The surface covered by the binder lay across strands, helices and connecting loops of a prolyl oligopeptidase family protein from Deinococcus. The binder, a 69-residue miniprotein, met it with a helix, strands and loops of its own. Every structure and every effect on binding described here came from computation, and none from experiment.

Target sequence: MNKARLGMWGHSMGGHITLRAMVVSPDIKAGVVWAGVVGPYDLLFKALPQWGRGDPNDPRARLLATLGRPERNPAAYRAISPNAYLADLRGRPLQLHHATGDTHVPYSLSQSLASSLKAAGQPVTFYTYAGDNHDLSRNLKAALDRSIAFFKTHL

Starting binder sequence: MRFRRERVDRLLDLLRRGAGFLFPSSDYVIVAEFIDDGLRVVAFRLKSHTWYSYFMIVERDLDDEEERR

This is the structural model for those sequences.
């Protein structure tokens, strides 16, 4: 029997990729997100005004071309956000890590996701690193140890 | 790639279905592939001029029929 067990770990925009992949694919059994860009798309446009700017595959430009401006179509942006489909995790766990001193991606995005996961009855652990930065530089060993232990438990 | 190509392609296809609207497979560069304590890891970096972000696909080796092949 094929029992390959897959997890994902993502930092920053890689955390957004992790959340979305888990919501749309049951093959990803567990996820770890560090400092993730994990808010709904309409809020991400406001919170991260430089999001995708200068990238050859600018995700902001693709969303605008497809759905128009978020202020004119907020329901559509929320409806395609992975945050609207947390029930599709179906008990597969997430482990979140975020520093309160992150100046690149607001800590509140992970805080809000943790609250939404709890409200939806989905397993979540949320580690906060007071005063640390976007890369968790002062707590890197702890964050790595927690991430590795999580995968050894859930994969 | 030392991580099996078909497995990597399957994982990238899963990522594309989850994020492909925003981040097609051409946006990823594999930067590491290794095994640590029973975990297989393929690490990816997004191609970005303004933001550098990493993600990893992690696989636990299970004692199953696929492993015996």
């Amino acid at each position: 029997m094929n029992k390959a067990r897959l997890g994902m770990w993502g930092h920053s925009m890689g955390g957004h990729i992790t959340l979305r992949a888990m919501v749309v694919s049951p093959d990803i059994k567990a996820g770890v997100v560090w400092a993730g860009v994990v808010g709904p798309y309409d809020l991400l446009f406001k919170a991260l005004p430089q999001w995708g700017r200068g990238d050859p595959n600018d995700p902001r430009a693709r969303l605008l071309a497809t759905l128009g401006r978020p202020e004119r179509n907020p329901a559509a942006y929320r409806a395609i956000s992975p945050n609207a489909y947390l029930a599709d995790l179906r008990g597969r766990p997430l482990q979140l890590h975020h520093a309160t001193g992150d100046t690149h991606v607001p800590y509140s995005l992970s805080q809000s996701l943790a609250s939404s996961l709890k409200a939806a009855g989905q397993p979540v652990t949320f580690y906060t690193y007071a005063g640390d930065n976007h890369d968790l530089s002062r707590n890197l060993k702890a964050a790595l140890d927690r991430s590795i232990a999580f995968f050894k438990t859930h994969l | 790639m030392r991580f099996r190509r078909e497995r990597v392609d399957r994982l990238l296809d899963l990522l594309r279905r989850g994020a492909g609207f925003l981040f097609p497979s051409s946006d990823y560069v594999i930067v590491a592939e290794f095994i640590d304590d029973g975990l297989r890891v393929v690490a990816f970096r997004l191609k970005s001029h303004t933001w550098y972000s990493y993600f990893m696909i992690v696989e636990r080796d299970l004692d199953d029929e696929e492993e015996r092949r």

Each mutant was built on, and compared with, the best design so far, called the parent. All mutations were in the binder.

The first mutant carried Leu14Phe, and its predicted binding strength was about level with the parent's. Leu14, in the binder's helix, had only grazed target Ser25, whereas the larger ring packed against both Val24 and Ser25. Extra contact did not amount to an advantage, and the mutation was not kept.

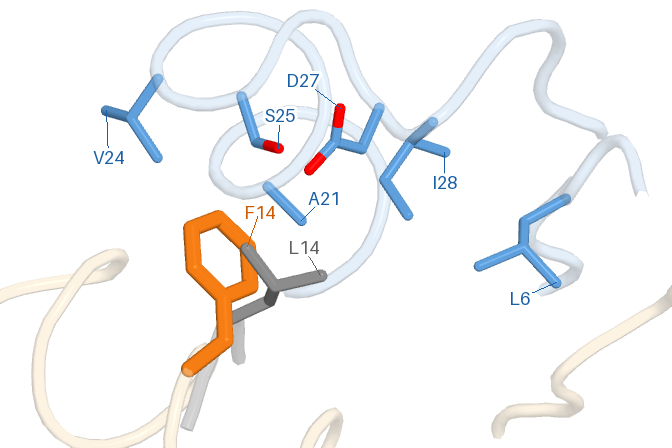
Leu14Phe near target Val24, Ser25 and Ile28, with the old side chain in gray, the new one in orange and target residues in blue. Each close-up shows one of several predicted models, with close polar atoms joined by dashes; a bond that most other predictions lack is treated as absent in the text.

Leu11Arg with Asp37Asn was predicted to be roughly neutral for binding. Helix position 11 brushed target Leu6 with either side chain. In a binder loop, Asp37 had formed a salt bridge with target Lys152; uncharged Asn37 instead made a backbone hydrogen bond with that lysine and packed on Ile148. Binder Arg60 also lost its backbone pairing with target Arg5. Gains and losses may have cancelled, and the parent stayed.

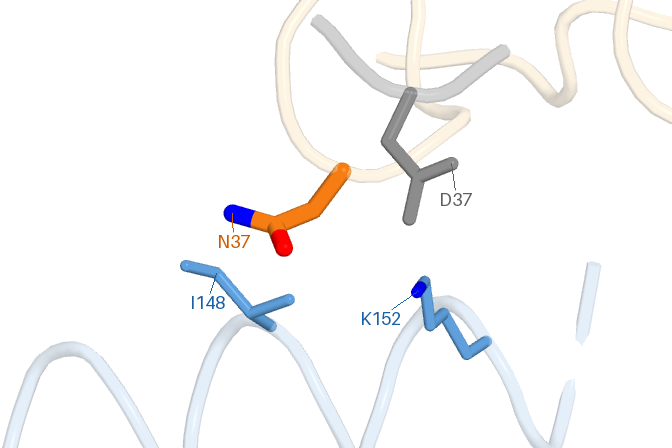
Asp37Asn beside target Ile148 and Lys152.

Under Ile57Leu, predicted binding was essentially preserved. Ile57, in the binder's third strand, had lightly touched target Gly7 and Met8. The mutant could not be placed on the target with confidence, so the tie said little about what leucine did there, and isoleucine remained.

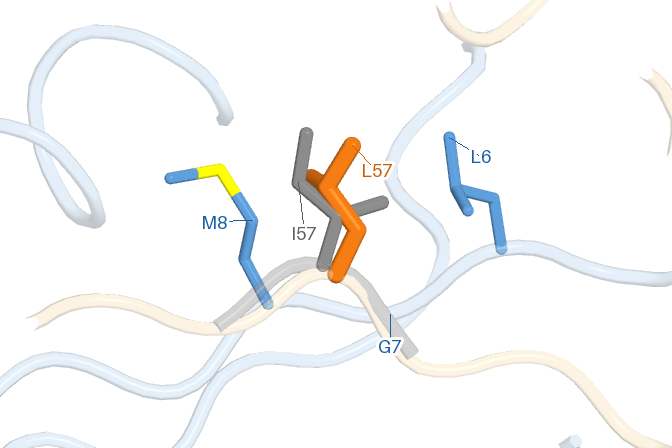
Ile57Leu with target Leu6, Gly7 and Met8.

The mutant combining Leu39Glu, Arg60Tyr and Asp64Trp was predicted to associate less readily than the parent and was dropped. Leu39, in the second strand, had packed on target Phe151. Arg60 had hydrogen-bonded to the backbone of target Arg5 and Lys152 and packed on Leu155, while Asp64 had held target Lys3. No reliable pose emerged. Putting a charge against a phenyl ring or removing these polar anchors could each have been costly.

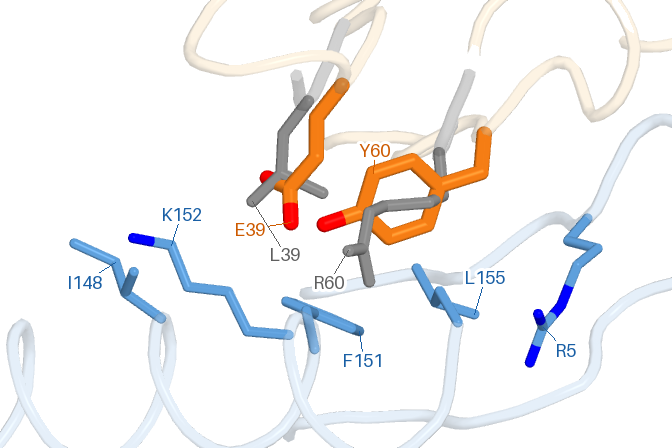
Arg60Tyr and Leu39Glu among target Arg5, Phe151, Lys152 and Leu155.

With Leu39His, His49Tyr and Phe55Val, predicted binding strength was higher than the parent's. Loop residue His49 had barely reached target Asp55, but tyrosine packed on Met13, Asp55 and Pro59. In the third strand, Val55 kept phenylalanine's contacts with target Met8 and Ile17 and added Gly14; a compact, β-branched residue suits a strand and may have seated more closely. His39 only skimmed target Phe151, and binder Arg60 lost its bond to target Lys152. No single mutation could be credited, and all three entered the new parent.

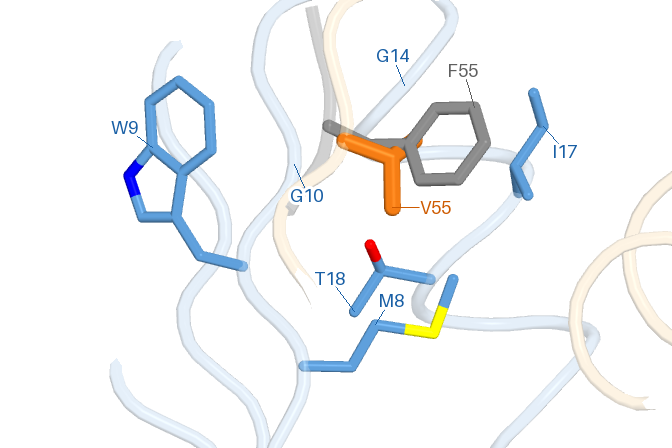
Phe55Val facing target Met8, Gly14 and Ile17.

Gly18Ala, Leu46Glu and Leu62Phe together were predicted to be detrimental to binding. Ala18, in the helix, gained packing on target Ala21, and loop residue Phe62 lay on target Asn2 and Lys3 instead of Lys3 and Arg5. Glu46 lost leucine's light touch on target Ile17, a nonpolar neighbour ill suited to a carboxylate. Binder Thr50 also lost its bond to target Asp55, and binder Tyr52 its packing on target His11 and Ser12. This loosened loop may have outweighed the gains, and the set was discarded.

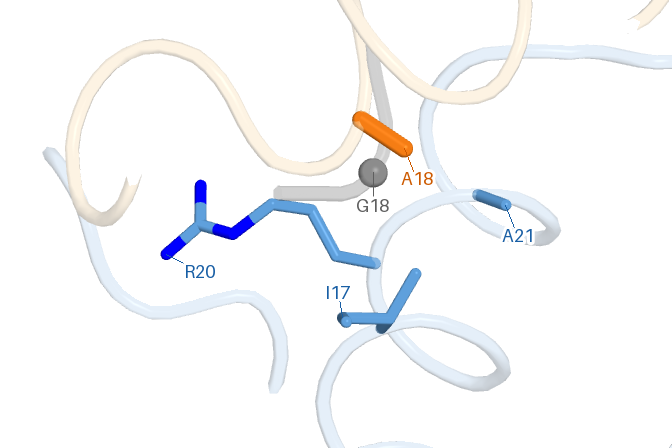
Gly18Ala next to target Ile17, Arg20 and Ala21.

Under Phe21Asp, Tyr49Pro and Tyr54Arg, modelled binding was impaired, so the parent stood. Phe21, in the helix, had packed on target Arg20, Leu63 and Ile80, Tyr49 on Met13, Asp55 and Pro59, and the backbone of Tyr54 had paired with target His11. The mutant had no trustworthy pose. It had shed substantial aromatic packing, and proline may have distorted the loop, but the cause remained open.

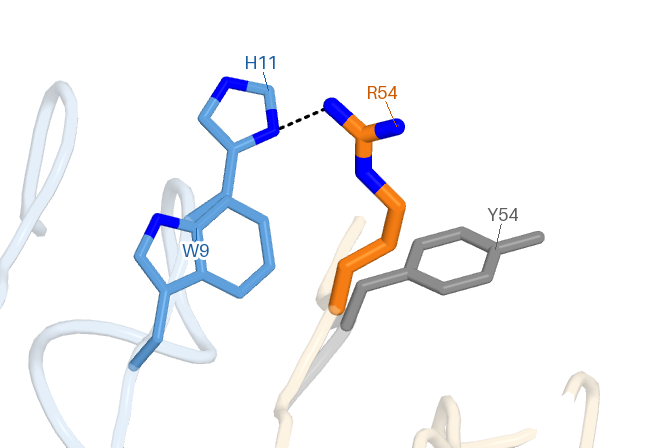
Tyr54Arg near target Trp9 and His11.

The mutant with Leu11Tyr and Tyr54Glu was predicted to associate far more readily, and it became the parent. Tyr11 grazed target Leu6 just as leucine had. Glu54 kept the backbone pairing with target His11 and added packing on Trp9, a reminder that glutamate's methylene groups can rest against a ring. Binder Arg60 gained a hydrogen bond to the backbone of target Leu155. These modest changes did not fully explain so large a gain, and neither mutation was tried alone.

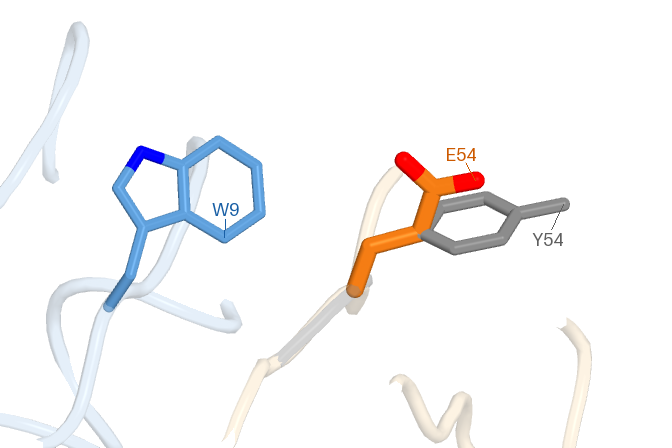
Tyr54Glu alongside target Trp9.

For Leu14Thr with Phe23Ile, predicted binding strength fell far below the parent's. Thr14 still packed on target Ile28, as leucine had in this parent. Phe23, in the loop after the helix, had lain on target Met13 and Pro59, whereas isoleucine merely brushed Ile17. Flat rings pack well against methionine and proline, so losing this one was a plausible cause, although the threonine could have contributed. Neither was kept.

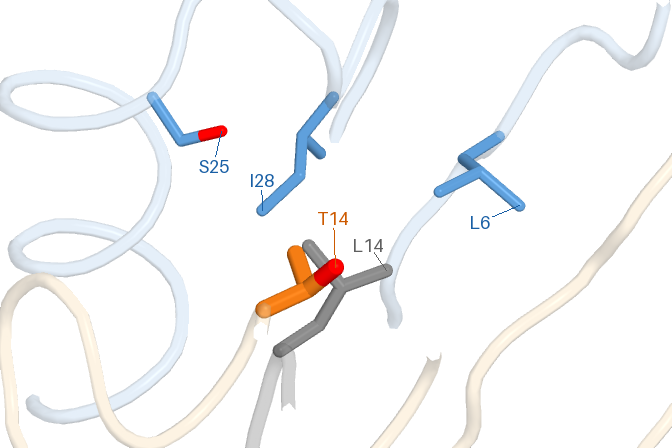
Leu14Thr with target Leu6, Ser25 and Ile28.

Phe21Ile alone was predicted to be about neutral. Isoleucine retained target Leu63 and exchanged Arg20 and Ile80 for Thr66, while binder Ala19 lost its packing on target Ile17. The position evidently did not require a ring, but the parent remained unchanged.

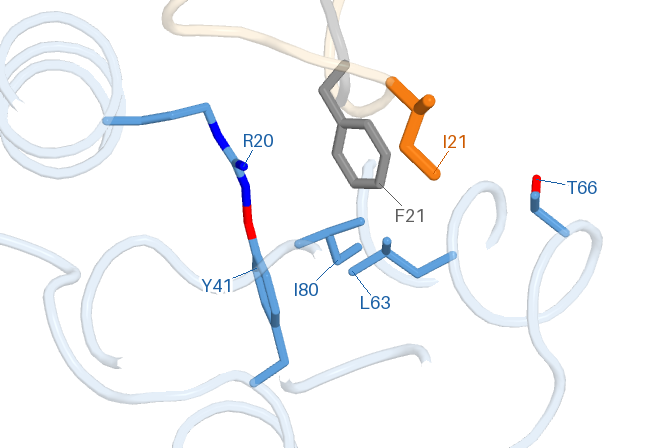
Phe21Ile among target Arg20, Leu63, Thr66 and Ile80.

When Leu15Val, Arg17Trp, Phe21Ile and Phe23Tyr were combined, predicted binding was impaired. In the helix, the shorter Val15 weakened leucine's packing on target Met8, and Trp17, like arginine, only skimmed the surface around target Val24. Ile21 packed on target Leu63 and Ile80, and Tyr23 kept Met13 and Pro59. Since Phe21Ile had been tolerated alone, suspicion fell on the others, though the contacts singled out none. The mutant was set aside.

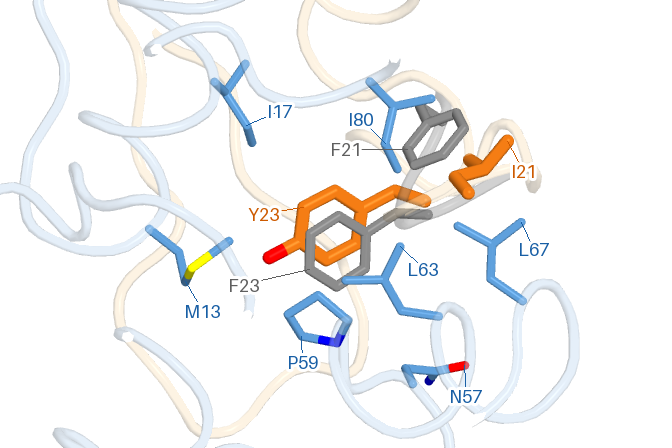
Phe21Ile and Phe23Tyr with target Met13, Pro59, Leu63 and Ile80.

The mutant carrying Leu15Val, Phe21Thr, Ser25Asp and Asp36Val was predicted to associate more readily, and all four were carried forward. Val15 again touched target Met8 and Ile17 only lightly, and Thr21 traded the ring's packing for glancing contact with target Arg62 and Ile80. Positions 25, in a loop, and 36, in the first strand, had no stable contact before or after. Binder Tyr11 now packed on target Leu6, but it had done so in the previous mutant too. The contacts therefore left the gain unexplained.

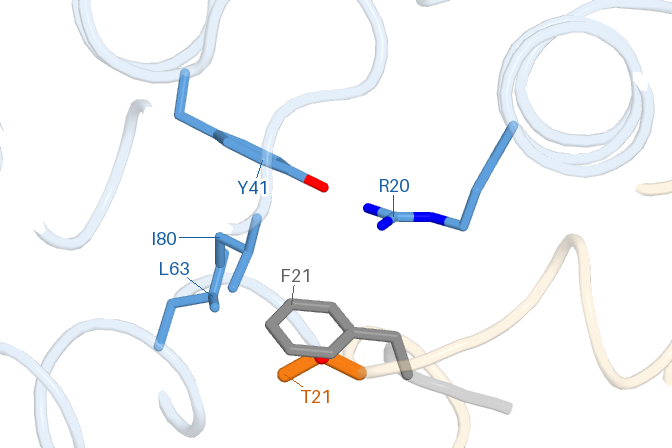
Phe21Thr near target Arg20, Tyr41, Leu63 and Ile80.

With Tyr52Ser, predicted binding strength stayed about level with the parent's. The loop tyrosine had packed on target His11, Ser12 and His134. Serine gave this up but hydrogen-bonded to His11, and the backbone pairing with target Met13 survived. A polar bond may have compensated for the missing ring. Tyrosine was retained.

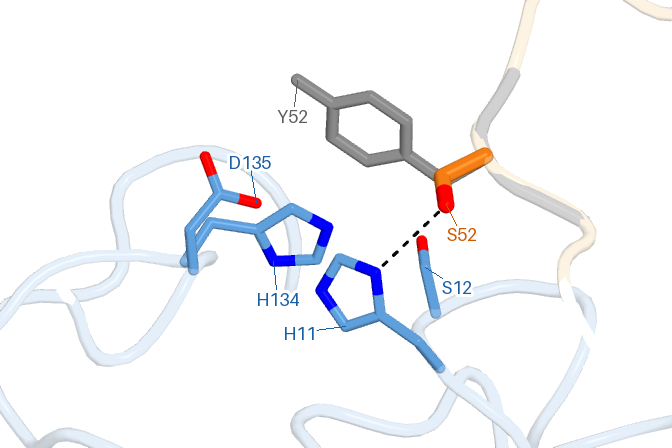
Tyr52Ser beside target His11, Ser12 and His134.

Leu22Trp, Phe23Tyr, Ser53Leu and Glu59Lys together were predicted to be strongly detrimental and were discarded. Leu22, late in the helix, had nestled among target His16, Tyr41, Trp51, Pro59 and Leu63, where tryptophan may have been too bulky. Phe23 had rested on target Met13 and Pro59, Ser53 close to His11 and Gly14, and Glu59 on Ala4 and Leu6. Without a dependable pose for the mutant, crowding remained a conjecture.

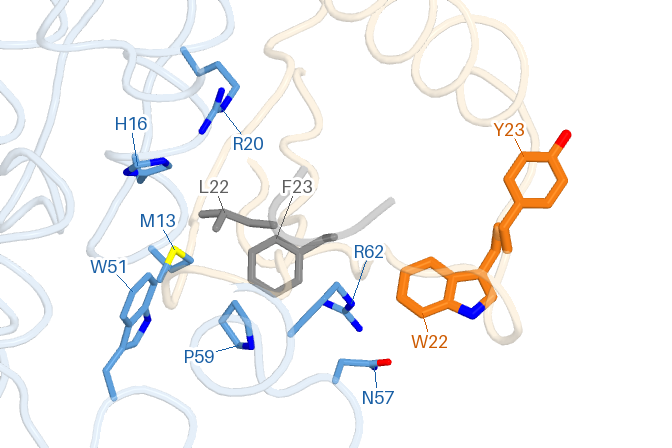
Leu22Trp and Phe23Tyr, laid onto the parent's pose, with target Met13, His16, Trp51 and Pro59.

Under Gly20Ala, predicted binding was improved, and this mutant became the parent. Alanine touched target Arg20 as lightly as glycine had, but its neighbours shifted. Binder Arg17 and Thr21 gained hydrogen bonds with target Arg20, and binder Ala19 regained target Ile17. Binder Gly18 lost its bond to that arginine, and Tyr49 its packing on target Pro59. Alanine favors helices more than glycine does, so it may have worked by steadying the helix.

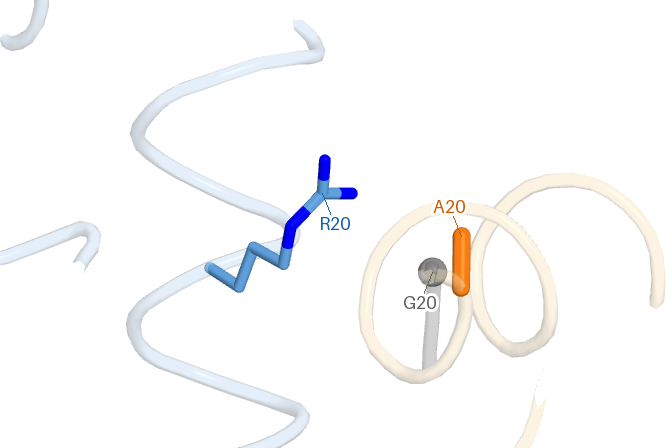
Gly20Ala opposite target Arg20.

The Glu59Lys mutant was predicted to associate less readily and was not kept. In the third strand, lysine still packed on target Leu6 but lost Ala4. Next door, binder Arg60 lost its hydrogen bonds to the backbone of target Arg5 and Leu155, despite new packing elsewhere on target Ile148 and Lys152. A positive charge may have been unwelcome near the target's basic Lys3 and Arg5.

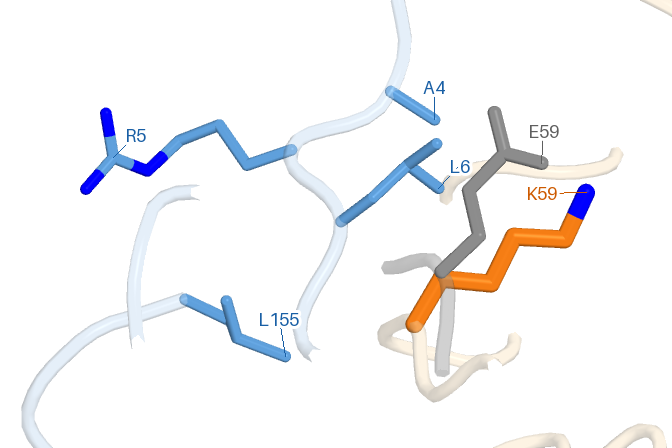
Glu59Lys with target Ala4, Arg5, Leu6 and Leu155.

For Ser48Tyr, Ser53Thr and Glu59Lys, predicted binding strength was lower than the parent's. Among the loop residues, Tyr48 lost serine's faint contact with target Asp55 and Pro56, while Thr53 packed on Met13. Binder Phe23 slipped off target Pro59, and binder Tyr49 off target Met13. Lys59 this time kept both Ala4 and Leu6, which fitted an effect of charge better than one of lost packing, though the accompanying mutations clouded the comparison. The parent stayed.

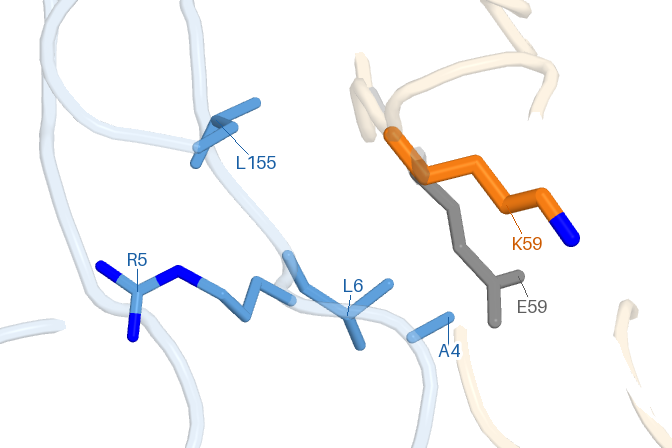
Glu59Lys near target Ala4, Arg5 and Leu6.

Arg10Glu, Ala20Gly, Asp37Tyr and Tyr52Gln were together predicted to be detrimental, and none was adopted. Helix position 10 remained marginal. Tyr37 packed on target Ile148 and Lys152 but gave up the salt bridge, and Gln52 replaced ring packing with hydrogen bonds to target His134 and Asp135. With glycine restored at position 20, the bond from binder Arg17 to target Arg20 disappeared. That reversal of an earlier gain probably contributed to the loss.

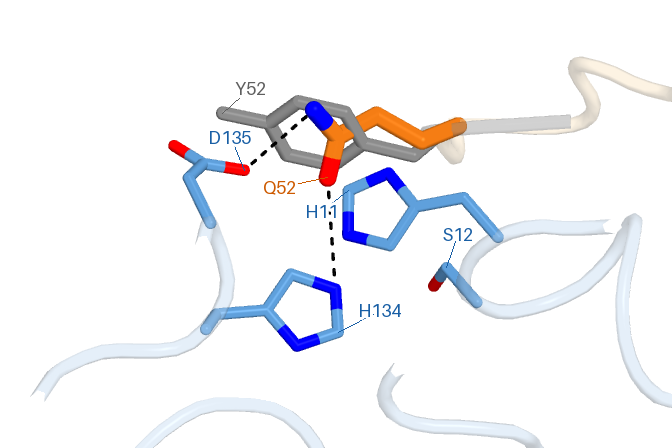
Tyr52Gln among target His11, Ser12, His134 and Asp135.

The best design overall was the Gly20Ala mutant, predicted to bind far better than the starting binder, with a confidently modelled interface. It carried Leu11Tyr, Leu15Val, Gly20Ala, Phe21Thr, Ser25Asp, Asp36Val, Leu39His, His49Tyr, Tyr54Glu and Phe55Val.

Final binder sequence: MRFRRERVDRYLDLVRRGAATLFPDSDYVIVAEFIVDGHRVVAFRLKSYTWYSEVMIVERDLDDEEERR

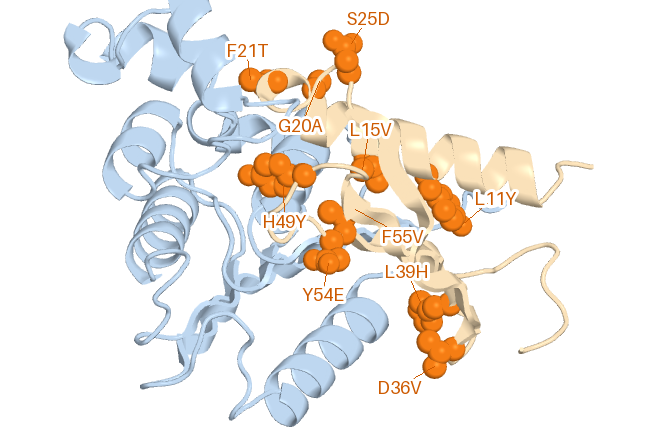
The final complex, with the target in pale blue, the binder in pale orange and side chains that differ from the start as orange spheres.

Taken together, the predictions favored a binder that paired its backbone with the target from Arg5 to Met13, using positions 52, 54, 56, 58 and 60. Along that stretch they favored nonpolar Val55, Met56, Ile57 and Val58 against target Met8, Trp9, Ile17 and Phe151, glutamate at 59, and Arg60 reaching target Leu155. Glu54 with Tyr11, and Val55 with His39 and Tyr49, were supported only as sets. Around target Met13 and Pro59, the favored design placed leucine at 22 and aromatic rings at 23 and 49, while helix-forming alanine at 20 accompanied hydrogen bonds to target Arg20. Binder positions 21 and 52 accepted smaller side chains, and the salt bridge from Asp37 appeared replaceable.

The clearest thing to avoid was lysine at 59, followed by glycine at 20. With less certainty, because they came in combinations, the predictions also disfavored removing the ring at 23, enlarging Leu22, and placing acids at 21, 39 or 46 beside the target's nonpolar residues.